A minibinder for a DUF600 family protein

The exposed edge of a β-sheet poses a double problem for a binder. Its backbone offers hydrogen bonds to almost any strand that lies alongside it, so specific recognition must come from side chains, which here face a mixture of charged, polar and nonpolar groups on the sheet and a neighbouring helix. The target is a DUF600 family protein from Pseudomonadota, and the binder is an 80-residue minibinder.

Target sequence: MTNPIEEQRQVIDQLYHIVKGSCPVDVQKARCTFRYERFIDGSSRVEQEFYFTKDDKESSETLKPELRRPVMELVKDLHAKMKSHTGGDWSEFTLFINEDGTVTSTFGYGN

Starting binder sequence: SREERSLLRFIRRLERQFGGLDFRIDRINPDGEVVYRDRRGRAELSVLPQRNSQGDVRFYLVLDHRGRDLEFEYFPPPPQ

Predicted starting complex, target first:
């Protein structure tokens, strides 16, 4: 079995490549927020919002269609892995592609 | 079906989340897409059933609310 931290990093890396691959050339910065909710009946949803800034103008866009389908399952998988490993139950995960080229992430909790 | 009943509960949750929308079926397209429209014209919701490689049913939804598109994938509860 692979190291749980490495598994989480690999999923985040895949999400990063999908988000970056959906950005235009010469993007200044971008962010993509994923929201996850599990319901009492065992169903769940994944929501995403994607924004980038180019030429000093922020736009709300969609991820590339061919990449989008695996994104939702990757987000669900990341949530399950993190909850299983750490007990954390985040509701929101945001990837930032910063102007200096660095990539950062944040997790938000609804409680 | 069980998955469709679960989806309808999720759609009612979206109605509450976005300010008390009242979705009514507007059309059903040949590819299985169902398009809902809020009775007061505040939103439109398209719903497309899909299957993953393992045959599990899920639903891809696009909500057009206030001129913005929000995308969801809804995963029905597992069988049990």
């Amino acid at each position: 079995m692979t190291n749980p931290i490495e598994e989480q990093r690999q999923v985040i890396d895949q999400l990063y490549h999908i988000v970056k691959g959906s950005c235009p050339v010469d993007v200044q910065k971008a962010r993509c927020t994923f929201r996850y909710e599990r319901f009492i009946d065992g169903s769940s949803r994944v929501e995403q919002e994607f924004y980038f800034t180019k030429d000093d103008k922020e736009s709300s866009e969609t991820l590339k269609p061919e990449l989008r389908r695996p994104v939702m399952e990757l987000v669900k998988d990341l949530h399950a892995k993190m909850k299983s490993h750490t007990g954390g139950d985040w509701s929101e995960f945001t990837l930032f592609i910063n102007e200096d080229g660095t990539v950062t992430s944040t997790f938000g909790y609804g409680n | 079906s069980r998955e469709e009943r679960s989806l309808l509960r999720f759609i009612r949750r979206l109605e509450r989340q976005f300010g008390g929308l009242d979705f009514r079926i507007d059309r059903i397209n040949p590819d299985g897409e169902v398009v809902y429209r809020d009775r007061r014209g505040r939103a439109e919701l398209s719903v497309l059933p899909q299957r993953n490689s393992q045959g599990d049913v899920r639903f891809y939804l696009v909500l057009d609310h206030r001129g913005r598109d929000l995308e969801f994938e809804y995963f029905p509860p597992p069988p049990q």

All structures and binding outcomes here are computed predictions, not measurements.

In the starting model, the binder's fifth strand pairs with the target sheet: binder Glu71, Glu73 and Phe75 form backbone hydrogen bonds with target Gln48, Val46 and Ser44, respectively. The binder's first helix lies over target Phe39 and Arg45, and side chains from its third and fourth strands reach the target helix. Each variant is made from the best design so far and compared with it.

1. Tyr74Met/Pro77Arg/Pro78Ala is predicted to impair binding severely. In the starting design, binder Tyr74 on the fifth strand rests against target Phe39 and Ser43 and hydrogen-bonds to the serine. In the following loop, Pro77 lies against target Asp41, Gly42 and Ser43, while Pro78 grazes Gly42. The variant cannot be placed reliably on the target, so its contacts are unknown. It gives up an aromatic ring, a hydroxyl and the stiffness of proline together, and any of these losses could contribute.

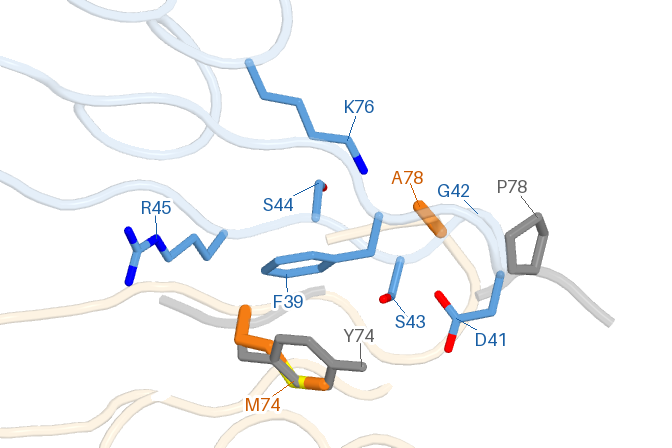
Tyr74Met and Pro78Ala are overlaid on the starting pose near target Phe39, Gly42 and Ser43, with old side chains in gray, new ones in orange and target residues in blue. Dashes in these pictures mark polar contacts in a single prediction; the text counts only contacts that most of the models share.

2. Leu70Tyr/Glu71Met/Phe75Leu comes out behind in the prediction. All three mutations lie on the pairing strand. Binder Leu70 originally touches target Glu49, and binder Glu71 hydrogen-bonds to target Gln48 and forms a salt bridge with target Arg68. Binder Phe75 spans target Ser44 and Val46 in the sheet and Met72, Glu73 and Lys76 in the helix. Methionine cannot keep the salt bridge, and leucine offers less surface than phenylalanine, but without a dependable model of the variant these remain possible causes only.

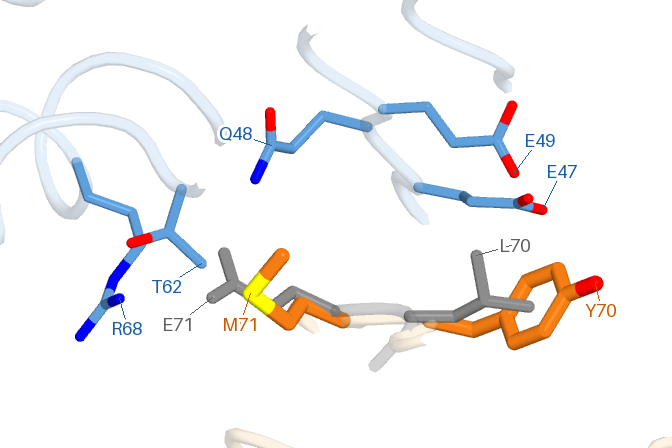
Glu71Met and Leu70Tyr are superimposed on the starting pose beside target Gln48, Glu49, Thr62 and Arg68.

3. With Pro77Gln alone, predicted binding is greatly impaired. Proline restricts the binder's backbone and presents a compact ring to the target turn at Asp41, Gly42 and Ser43. No convincing bound arrangement emerges with glutamine. A flexible polar side chain probably makes a poor substitute for a ring that both shapes the loop and makes contact.

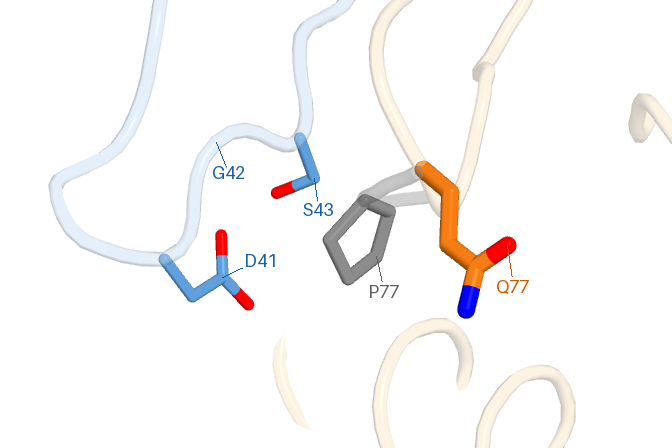
Pro77Gln is laid onto the starting pose next to target Asp41, Gly42 and Ser43.

4. Asp69Val falls far behind in the prediction. Binder Asp69, early in the fifth strand, has no persistent contact with the target, and the variant's position on the target is uncertain. The contacts do not explain this result.

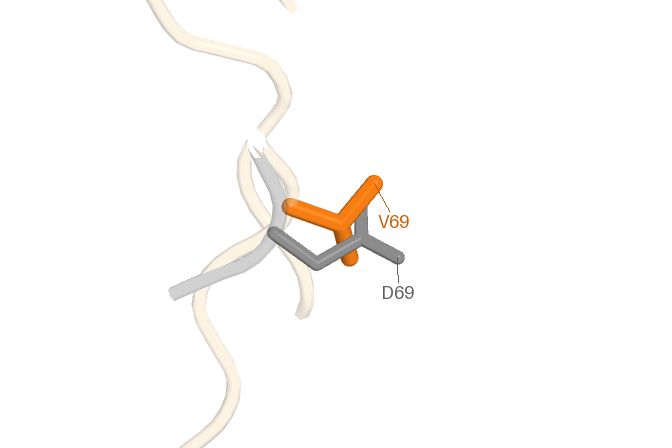
Asp69Val is shown on the starting pose, with no target residue near enough to draw.

5. Leu70Phe/Phe72Tyr/Phe75Trp is predicted to impair binding. Each mutation enlarges a binder side chain already in contact: Leu70 with target Glu49, Phe72 with target Arg45 and Glu47, and Phe75 with both sheet and helix. The added bulk may crowd the paired strands, although the variant yields no trustworthy complex and no single mutation can be blamed.

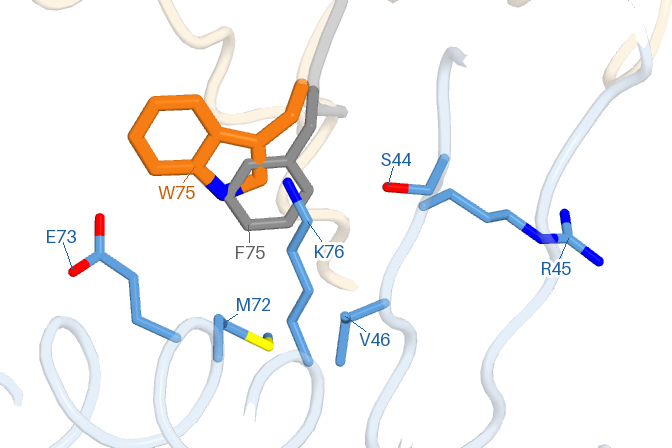
Phe75Trp is overlaid on the starting pose among target Ser44, Val46, Met72, Glu73 and Lys76.

6. The prediction puts Gln17Tyr/Arg58Lys/Pro77Tyr far behind. In the starting design, Gln17 on the binder's first helix hydrogen-bonds to target Arg45, and Arg58 on its fourth strand forms a salt bridge with target Glu73. The new contacts cannot be assigned. Removing binder Pro77 from the target turn is a plausible cause, given variant 3, but the other mutations may also count.

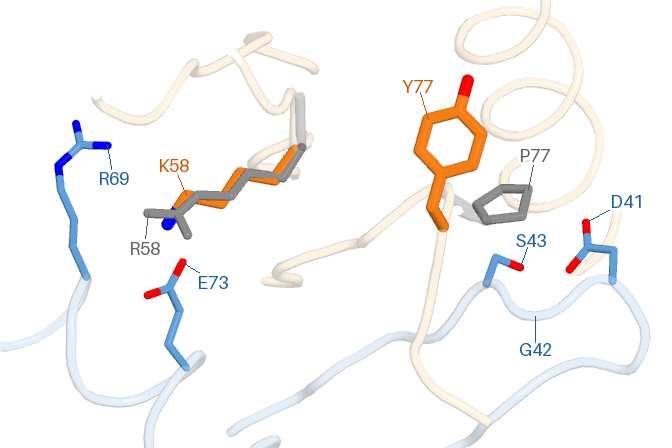
Pro77Tyr and Arg58Lys are placed on the starting pose with target Asp41, Gly42, Ser43, Arg69 and Glu73.

7. Tyr74Ile comes out behind in the prediction. Isoleucine generally suits a β-strand, but it has neither a flat ring to lay against target Phe39 nor a hydroxyl for target Ser43. The variant has no well-defined placement, so it is only an inference that this position needs more than hydrophobicity.

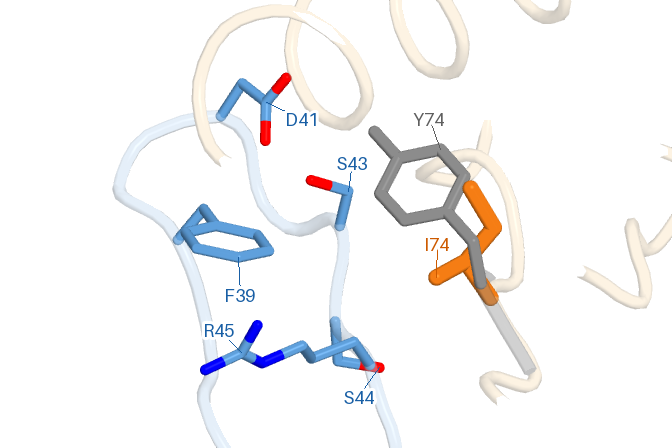
Tyr74Ile is superimposed on the starting pose near target Phe39, Ser43 and Arg45.

8. Phe75Val is predicted to impair binding sharply. Valine could still make the backbone hydrogen bond to target Ser44, but it is too short to cover the surface from target Val46 to Lys76 as the ring does. No reliable complex is obtained, which suggests that the starting design depends on this broad contact.

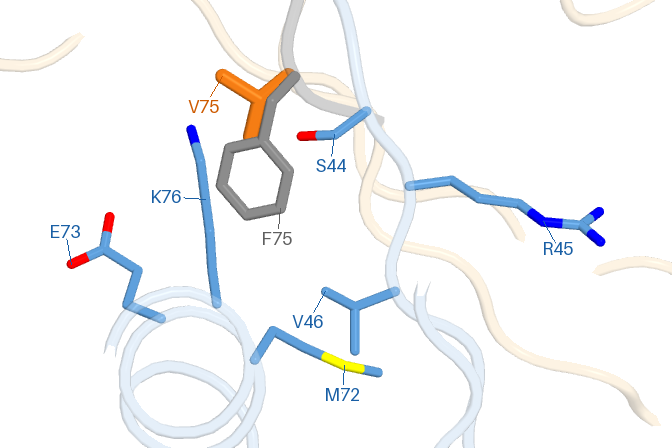
Phe75Val is laid onto the starting pose beside target Ser44, Val46, Met72 and Lys76.

9. On its own, Leu70Tyr ends up far behind in the prediction. The leucine lies against target Glu49, whereas the tyrosine's contacts cannot be determined. An aromatic ring may fit poorly here, consistent with variants 2 and 5. Variant 2 contains this same mutation yet loses less, so the effects do not appear simply to add. The starting design remains the best so far.

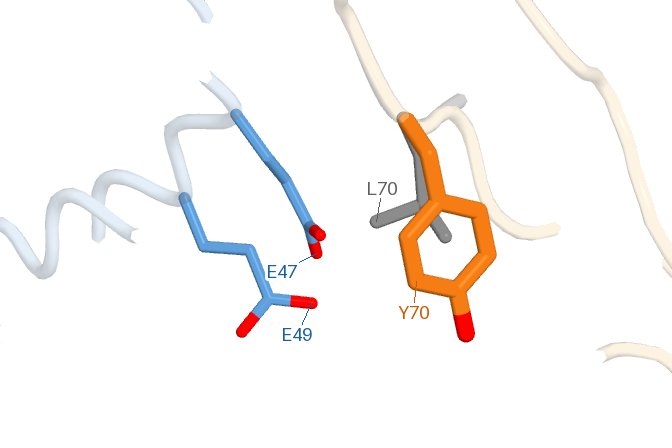
Leu70Tyr is overlaid on the starting pose near target Glu47 and Glu49.

10. Glu73Tyr is predicted to improve binding greatly. The binder's glutamate, in the middle of the pairing strand, touches target Met72 but sits close to the like charge of target Glu73. Tyrosine keeps the backbone hydrogen bond to target Val46 and rests against target Arg69 and Met72. The gain probably reflects both relief of repulsion and a better partner for methionine, which associates readily with aromatic rings. It comes despite the loss of the hydrogen bond from binder Gln17 to target Arg45. Tyr73 is carried forward.

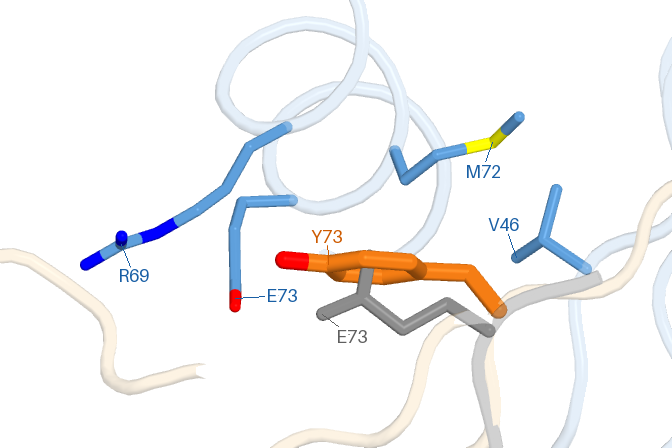
Glu73Tyr is shown with target Val46, Arg69, Met72 and Glu73.

11. Against this new best design, Gln50Ser/Asn52Asp/Phe75Val comes out behind in the prediction. On the binder's third strand, Gln50 brushes target Arg69, and Asn52 brushes target Arg69 and Glu73; neither replacement holds a contact. Val75 keeps the backbone bond to target Ser44, but of the ring's packing partners, target Ser44, Val46, Met72 and Lys76, it retains only Met72. Binder Asp69 gains contacts with target Ser60 and Thr62, and binder Glu71 with the backbone of target Leu63, apparently without compensating. The reduced packing agrees with variant 8, although it is not isolated here.

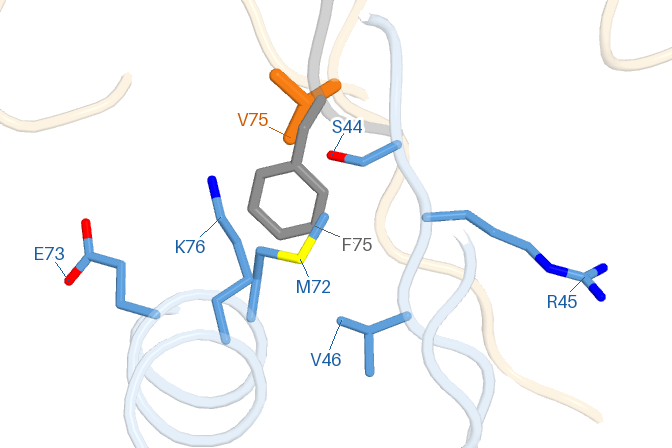
Phe75Val appears among target Ser44, Val46, Met72 and Lys76.

12. Arg58Tyr comes out far ahead in the prediction. This fourth-strand position trades its salt bridge with target Glu73 for a hydrogen bond to target Arg69 and contact with target Met72. Exposed salt bridges often contribute little because water competes for both charges, so covering the methionine may be worth more. Elsewhere, binder Gln17 regains its bond to target Arg45, binder Val62 meets target Thr62, and binder Arg68 meets target Tyr51, while binder Phe75 stops packing against target Ser44 and Val46. The best design so far now carries Tyr58 and Tyr73.

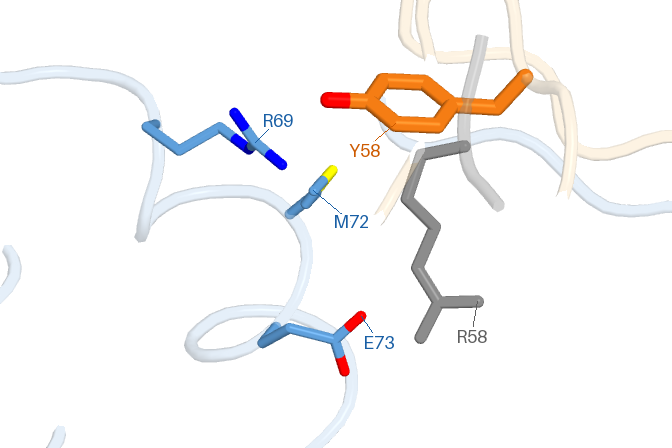
Arg58Tyr is shown beside target Arg69, Met72 and Glu73.

13. Asp64Arg/Asp69Val/Phe75Thr is predicted to improve binding. On the binder's fourth strand, Arg64 just reaches target Thr62, where aspartate had no lasting contact. Val69 keeps the backbone hydrogen bond to target Ser60 and the contacts with target Glu61 and Thr62, and adds packing against Ser60. Thr75 preserves the strand pairing and replaces the ring's contacts at target Met72 and Lys76 with a hydrogen bond to that lysine. Binder Tyr73 also engages target Gln48, while binder Arg68 leaves target Tyr51 and lies near the like charge of target Arg35. All three mutations are carried forward, though none can be credited alone. Asp69Val and a smaller residue at 75 each fared badly in the starting design, so the two tyrosines may have made the interface more tolerant.

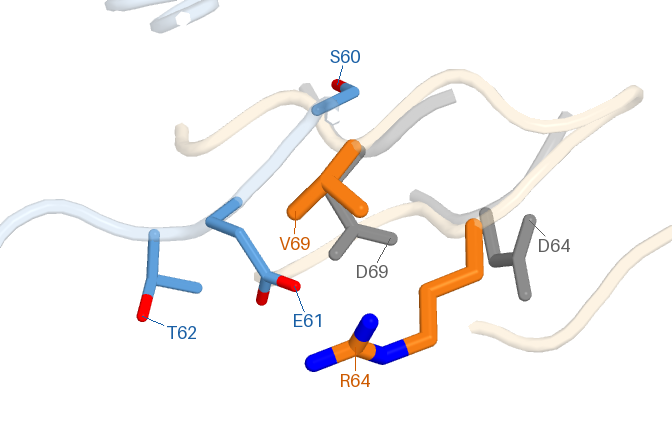
Asp69Val and Asp64Arg are shown with target Ser60, Glu61 and Thr62.

14. Pro49Arg/Asp56Asn/Val62Glu leaves predicted binding essentially unchanged. Binder positions 49 and 56, on the third and fourth strands, make no sustained target contact before or after. Glu62 touches target Thr62 as valine did, perhaps through the nonpolar part of its side chain. The mutations are not kept.

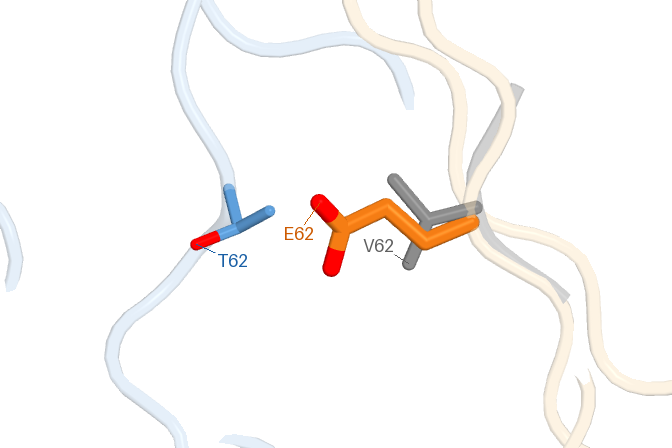
Val62Glu is shown next to target Thr62.

15. Arg40Asn comes out about level in the prediction. Neither residue at this binder loop position holds a contact with the target, which probably explains why removing the charge matters so little. Arg40 stays.

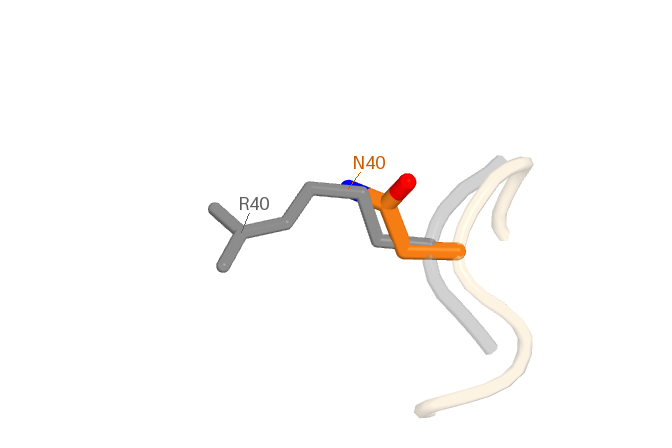
Arg40Asn is shown with no target residue close enough to appear.

16. Thr75Val makes no appreciable difference to predicted binding. Valine has nearly the shape of threonine and keeps the backbone bond to target Ser44, but it cannot hydrogen-bond to target Lys76. Binder Tyr73 also loses its contacts with target Gln48. These interactions therefore seem dispensable in this background, and the contrast with variant 8 suggests that the needs of position 75 depend on the rest of the interface. Thr75 is retained.

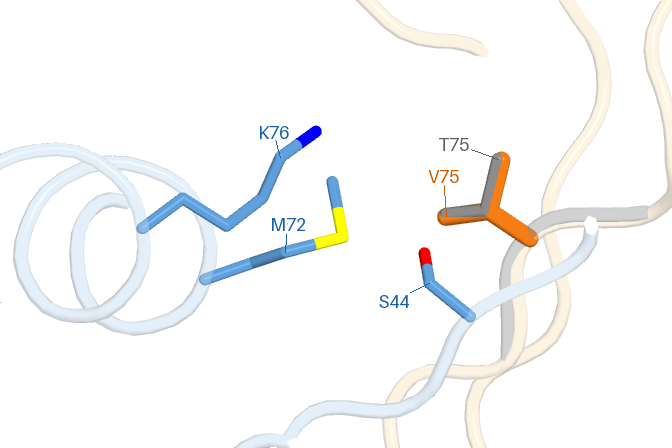
Thr75Val appears beside target Ser44, Met72 and Lys76.

The best design overall is variant 13, which carries Arg58Tyr/Asp64Arg/Asp69Val/Glu73Tyr/Phe75Thr. It comes out far ahead of the starting design in the prediction, with a confidently modelled interface.

Final binder sequence: SREERSLLRFIRRLERQFGGLDFRIDRINPDGEVVYRDRRGRAELSVLPQRNSQGDVYFYLVLRHRGRVLEFYYTPPPPQ

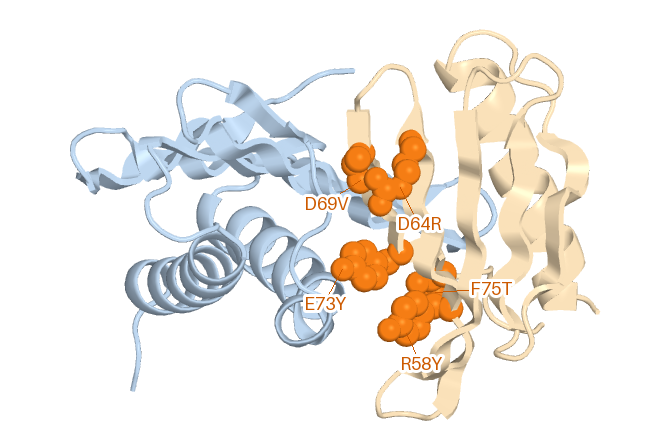
The whole final complex is shown with the target in pale blue, the binder in pale orange and the side chains that differ from the start as orange spheres.

The predictions favor a binder strand that pairs through positions 71, 73 and 75 with target Gln48, Val46 and Ser44, supported by uncharged aromatic side chains against the target helix. Tyrosines at binder positions 73 and 58 each give a large predicted gain, and both contact target Met72. In the final model, Tyr73 also touches target Val46, Gln48 and Val71 and hydrogen-bonds to target Gln48 and the backbone of target Arg68.

Around this core, the predictions favor keeping binder Leu70 against target Glu49, Tyr74 against target Phe39 and Ser43, and Pro77 at the target turn. Binder Phe10 and Phe72 lie against target Arg45, and binder Glu71 pairs with target Arg68, although none is tested alone. The choices to avoid are a negative charge at binder position 73 and, judging from the starting background, tyrosine at 70, an aliphatic residue at 74 and loss of proline at 77. Positions 69 and 75 depend on context: the starting design favors aspartate and phenylalanine, whereas small β-branched residues are accommodated at both in a design that also has Tyr58, Arg64 and Tyr73.